Student: The target is the head-to-tail stopper, with this sequence: MNEQDVNRLNTWHFILARPSEIILTPRNREKTTGGGWKYVELPPRPPQTLRIIELGMNTTPPILTLTDGKQREVEFWLLGPWDAQIEIDDIWTATDGRVWQVGDIIRDNGYETRALVTERGK
The starting minibinder is: QLKFFKKGMSIEEVAFKITRNTYKRIFQLDLEGVTDIKELIGAFTDKEEVEKFYKAIYKILKEAAQ

Here is the predicted structure of the unmutated complex.
Amino acid sequence: MNEQDVNRLNTWHFILARPSEIILTPRNREKTTGGGWKYVELPPRPPQTLRIIELGMNTTPPILTLTDGKQREVEFWLLGPWDAQIEIDDIWTATDGRVWQVGDIIRDNGYETRALVTERGK
Amino acid sequence: QLKFFKKGMSIEEVAFKITRNTYKRIFQLDLEGVTDIKELIGAFTDKEEVEKFYKAIYKILKEAAQ
């Protein structure tokens, strides 16, 4: 087992510590007759085990000075394995009815996928 | 051959560094000054999660080192 295999296992165990089953719906952008753009939904991806990461407020403050004293907006990211099927503009509907949209995607290390997600319409 | 163990680091030290670097990367944290697993666990609200992840990494490394 090489280092990349170990790193992929490590990421997978991190995901399994707080997993969510998420079904993403890919979308294409198409031009409208009025010169604007609309999204067209495509068939959903297979269900995936991903972890939802909430940034900005998750640590105990006495030992860390993470935010240098500044308030930060809460950010949400999806964490998946290196081969996660996640692309920009994908959406999913959480169990509470909120709709989330995939923005930036980071795949820079070959063992994990990180995707910024924002609530649609907020 | 795993490069994790060069310079004679113990499995415990490697597991700690992987755990710290994972939390630093994923949560975008400054963990400067956190130098052992006890301190790292203490930095988080869900202490059980951090400890379980560290133990999982330790097991993976131990199996990979044979």

Tutor: All structures and effects here come from computational prediction, and none is confirmed by experiment.

Student: What does K3→L do in the binder?

Tutor: Predicted binding is sharply reduced. K3, in the opening loop, lies against target E3 and makes a backbone hydrogen bond to it. Leucine only grazes target M1, the pose moves, and binder L2 and F4 lose contacts too. A positive side chain may suit this acidic spot better.

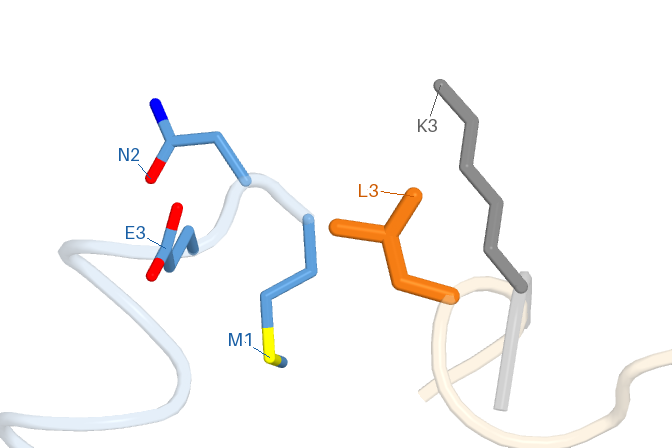
K3→L near target M1, N2 and E3, with the old side chain gray, the new one orange and target residues blue. Dashes in these pictures mark polar contacts in a single prediction; only those that persist from model to model count as bonds in the text.

Student: And L2→V, next door?

Tutor: That variant ranks lower. L2 rests on target N2 and E3, whereas valine holds no stable contact, perhaps because it is too short. Binder K3 also stops resting against E3.

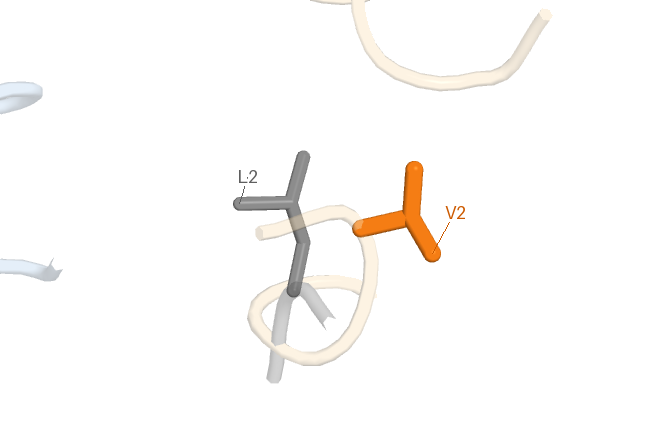
L2→V, with no target residue near enough to draw.

Student: What about E49→Q?

Tutor: It ranks far lower. E49, on the binder's third helix, touches target A17 and forms salt bridges with R18 and R51. With glutamine, the binder cannot be placed reliably. The shape is similar, so the lost negative charge is the likely cause.

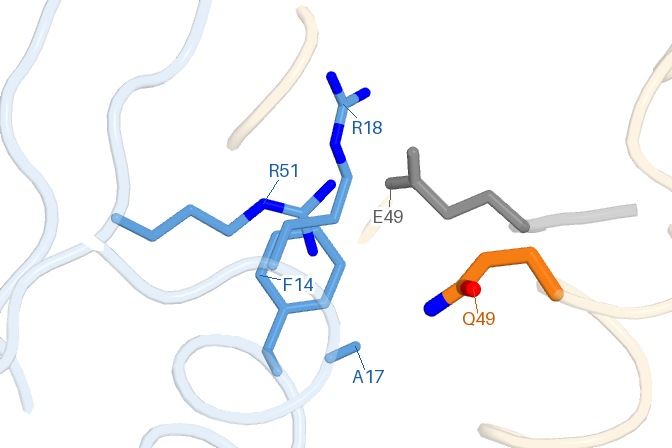
E49→Q beside target F14, A17, R18 and R51.

Student: How does T45→S fare?

Tutor: Predicted binding is reduced. This loop threonine only brushes target N58, T59 and T60, and serine makes no lasting contact. The binder shifts, and its L29 leaves target T59. Such light contacts don't fully explain the drop.

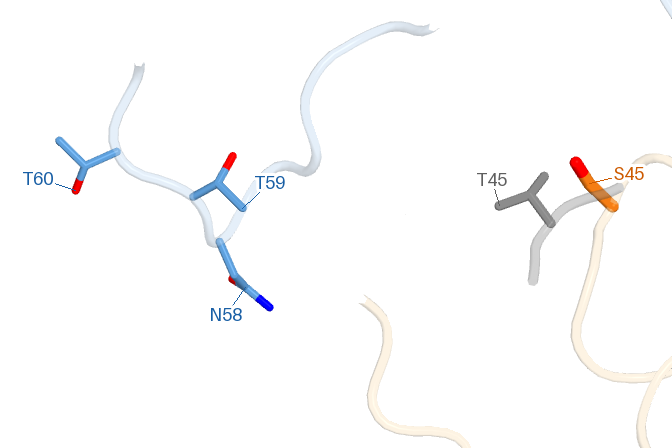
T45→S beside target N58, T59 and T60.

Student: What happens with D30→F?

Tutor: Predicted binding is greatly reduced. D30 sits in a binder loop without persistent target contacts, yet phenylalanine leaves the binding pose uncertain. The contacts offer no explanation.

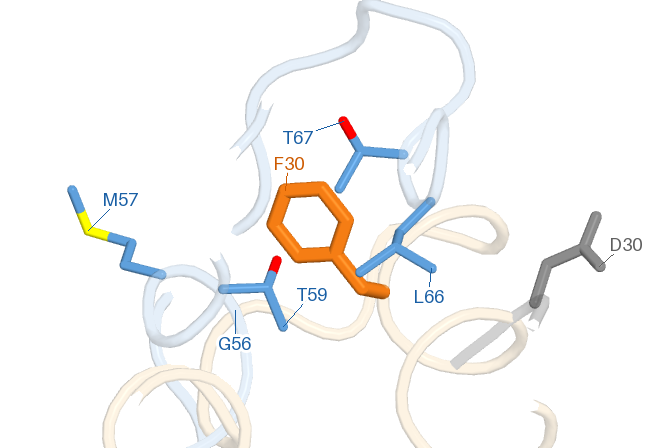
D30→F laid onto the earlier pose, near target G56, M57, T59, L66 and T67.

Student: And F53→W?

Tutor: This ranks much lower. Binder F53, on the third helix, lies against target H13 and F14. Tryptophan keeps both and adds a hydrogen bond to N10. However, binder F4 loses target V6, L29 loses T59, and A43 loses its backbone hydrogen bond with T60. The larger ring may disturb how the rest of the binder sits.

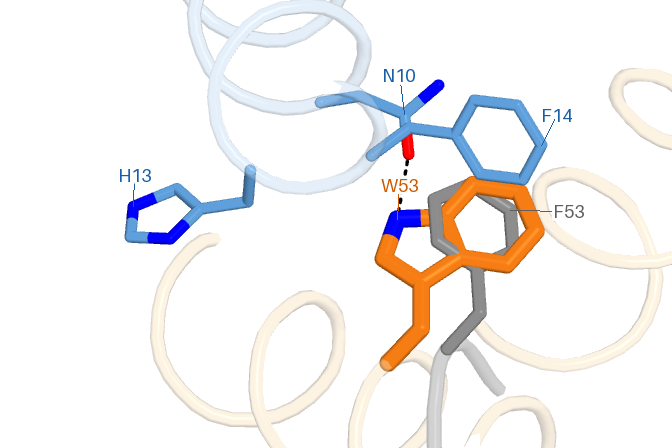
F53→W beside target N10, H13 and F14.

Student: What does A56→Q give?

Tutor: A large reduction in predicted binding. A56, on the same helix, touches target H13. Glutamine keeps that contact and adds a hydrogen bond, but the pose changes and binder L2 and K3 lose contacts with the target's N-terminus. A small side chain probably lets the helix sit closer.

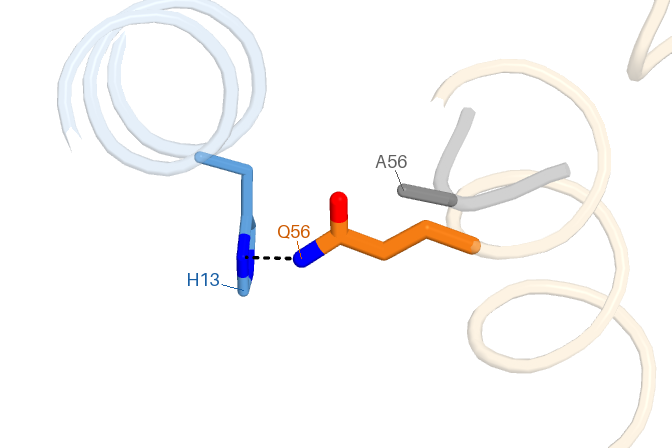
A56→Q beside target H13.

Student: How about E49→R?

Tutor: The variant ranks far below the working design, still the starting sequence. The salt bridges to target R18 and R51 give way to an arrangement too uncertain to interpret. Arginine would probably repel both, and since neutral glutamine also loses, the acid itself seems to matter.

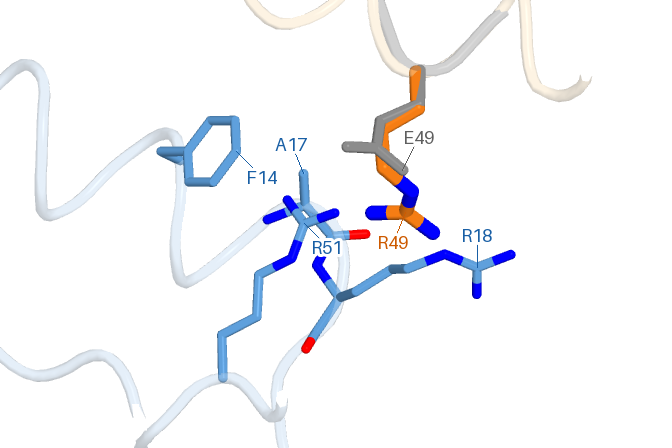
E49→R laid onto the earlier pose, near target F14, A17, R18 and R51.

Student: What is the effect of I26→D?

Tutor: Predicted binding is heavily reduced. I26, on the binder's first helix, nestles against target F14, I53, L79 and R114. With aspartate, no dependable pose emerges. Burying a charge in this mostly hydrophobic patch is probably costly, even with an arginine nearby.

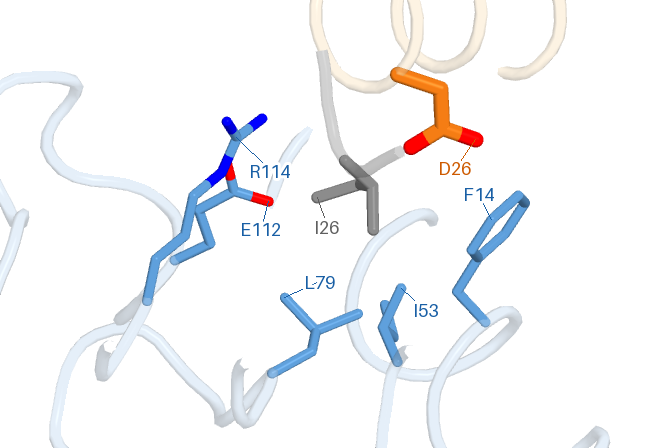
I26→D among target F14, I53, L79, E112 and R114.

Student: And A43→Y?

Tutor: It ranks much lower. A43, on the second helix, makes a backbone-to-backbone hydrogen bond with target T60. Tyrosine finds no stable partner, and binder L29 and F44 both lose target T59. The ring may be too bulky for that close approach.

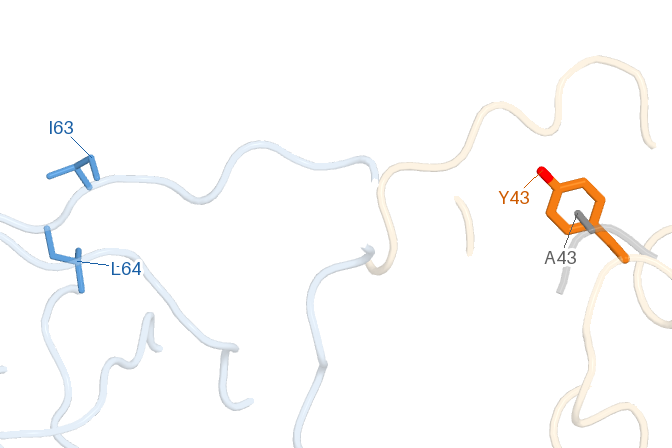
A43→Y near target I63 and L64.

Student: What about D30→M?

Tutor: Predicted binding is again greatly reduced. Methionine, like phenylalanine, replaces a residue with no lasting target contact and leaves the placement unresolved. Aspartate may help shape the binder's loop, though the contacts cannot show that.

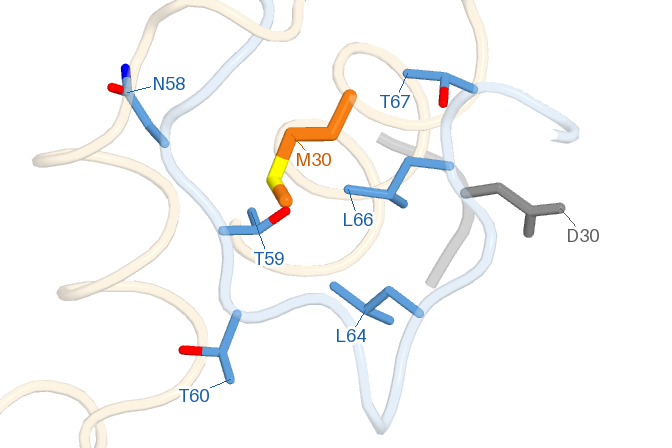
D30→M laid onto the earlier pose, near target N58, T59, T60, L64, L66 and T67.

Student: How does R25→G do?

Tutor: It ranks lower. R25, on the first helix, lies against target Y111, E112 and R114, forming a salt bridge with E112 despite the like charge of R114. Glycine gives all this up and the binder shifts, loosening its opening loop from the target. Glycine may also destabilize the helix.

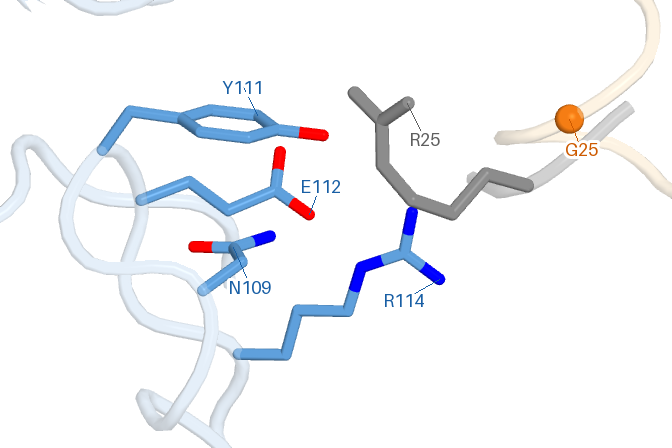
R25→G beside target N109, Y111, E112 and R114.

Student: And F53→Y?

Tutor: Predicted binding is improved, and this becomes the working design. Tyrosine keeps the ring against target H13 and F14 and adds a hydrogen bond to the backbone of N10. Binder K52 gains contacts with target L16 and A17, although L2 and K3 lose some at the target's N-terminus. Tryptophan also bonds to N10, so the advantage may lie in adding a polar group with little extra bulk.

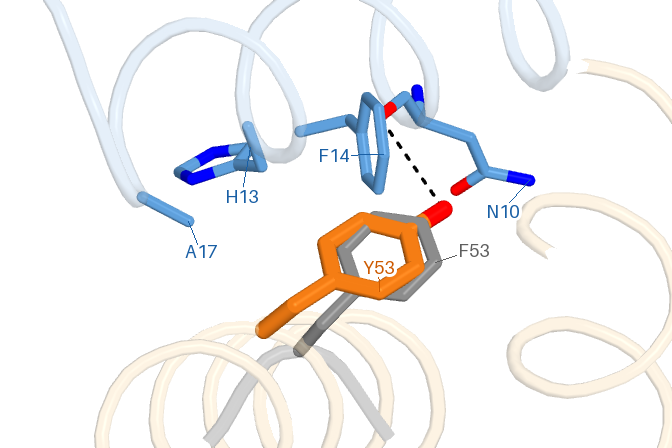
F53→Y beside target N10, H13, F14 and A17.

Student: With Y53 in place, what does I57→V do?

Tutor: The variant ranks higher, so the working design now carries both substitutions. Isoleucine and valine each touch target N10 from the third helix, but the pose adjusts. Binder L2 regains target N2, F4 settles against E3, and I60 reaches V6, while K52's new contacts disappear. The smaller side chain may let the helices fit more snugly.

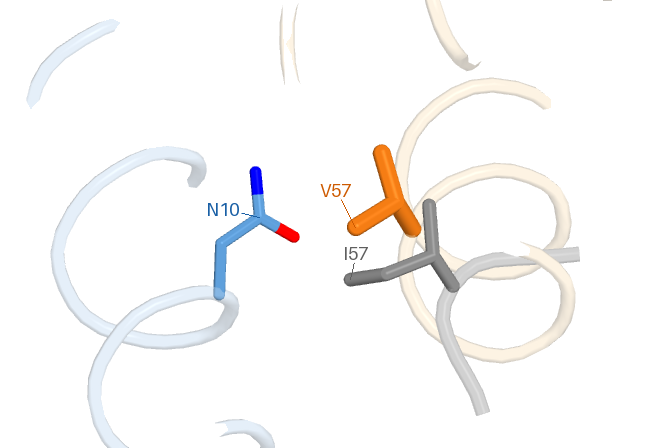
I57→V beside target N10.

Student: What does E49→Q do in this background?

Tutor: Predicted binding is sharply reduced, as before. Here E49 touches target A17 and pairs with R51, though no longer with R18. Glutamine again yields no trustworthy pose, which suggests the charge still matters.

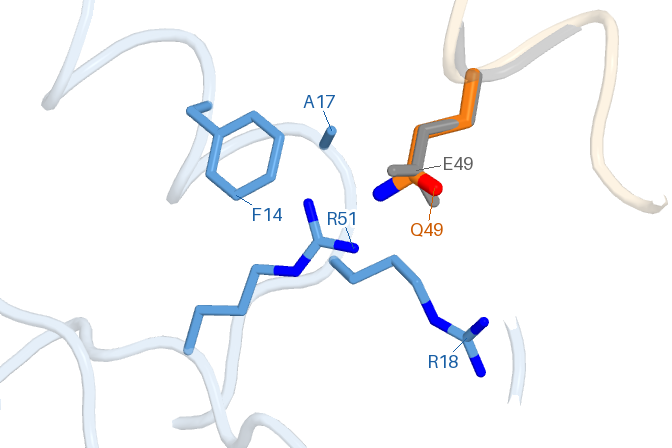
E49→Q laid onto the earlier pose, near target F14, A17, R18 and R51.

Student: And I26→K?

Tutor: That ranks far below the working design. Isoleucine's fit against target F14, I53, L79 and R114 gives way to an uncertain placement. With both charges losing here, the patch appears to need a nonpolar side chain.

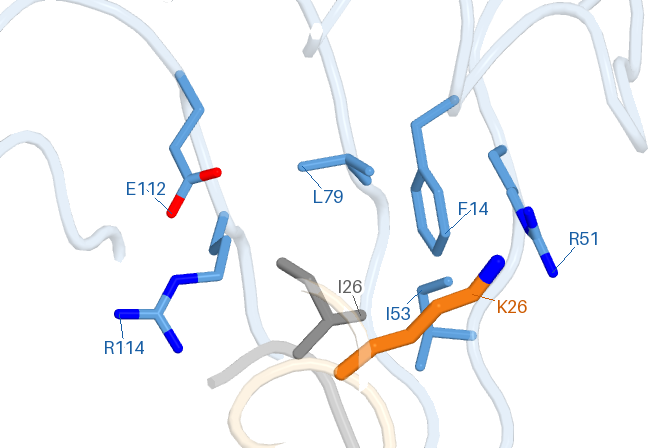
I26→K among target F14, R51, I53, L79, E112 and R114.

Student: What about F27→K?

Tutor: There is a large reduction in predicted binding. F27, on the first helix, covers target I53 and L55. Lysine loses those contacts and lands near the positive R51 as the pose shifts. Lost hydrophobic contact and repulsion probably both contribute.

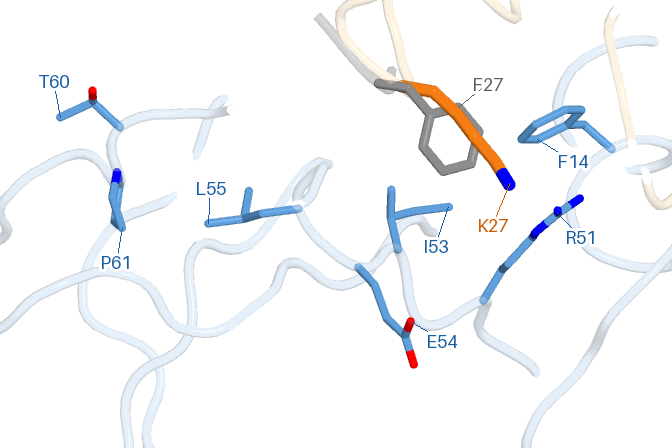
F27→K near target F14, R51, I53, E54, L55, T60 and P61.

Student: Which design comes out best?

Tutor: The one with F53→Y and I57→V, which ranks higher than the start and has a confidently predicted interface: QLKFFKKGMSIEEVAFKITRNTYKRIFQLDLEGVTDIKELIGAFTDKEEVEKYYKAVYKILKEAAQ

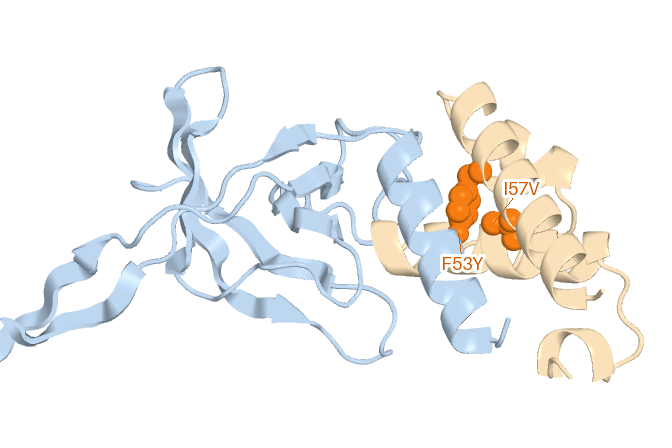
The whole final complex, with the target pale blue, the binder pale orange and the substituted side chains as orange spheres.

Student: So what does this target want from a binder?

Tutor: The predictions favor hydrophobic cover for the target's F14, I53, L55 and L79, supplied by binder I26 and F27, with T22 and Y23 also against F14. Around that patch they favor complementary charges, with binder E49 facing target R51 and binder R25 facing target E112.

Along the target helix bearing V6, L9, N10, H13 and F14, the preferred binder has tyrosine at 53, compact residues at 56 and 57, and I60 alongside. Y53 rests on N10 and F14 in the final model without its earlier hydrogen bond, so that bond may not be essential. Binder L2, K3 and F4 hold the target's N-terminus, and D30 and T45 are worth keeping despite little direct contact.

The predictions argue against charge at binder positions 26 and 27, losing the acid at 49, and bulk such as Y43, W53 or Q56. A new hydrogen bond does not ensure better predicted binding when contacts elsewhere are lost.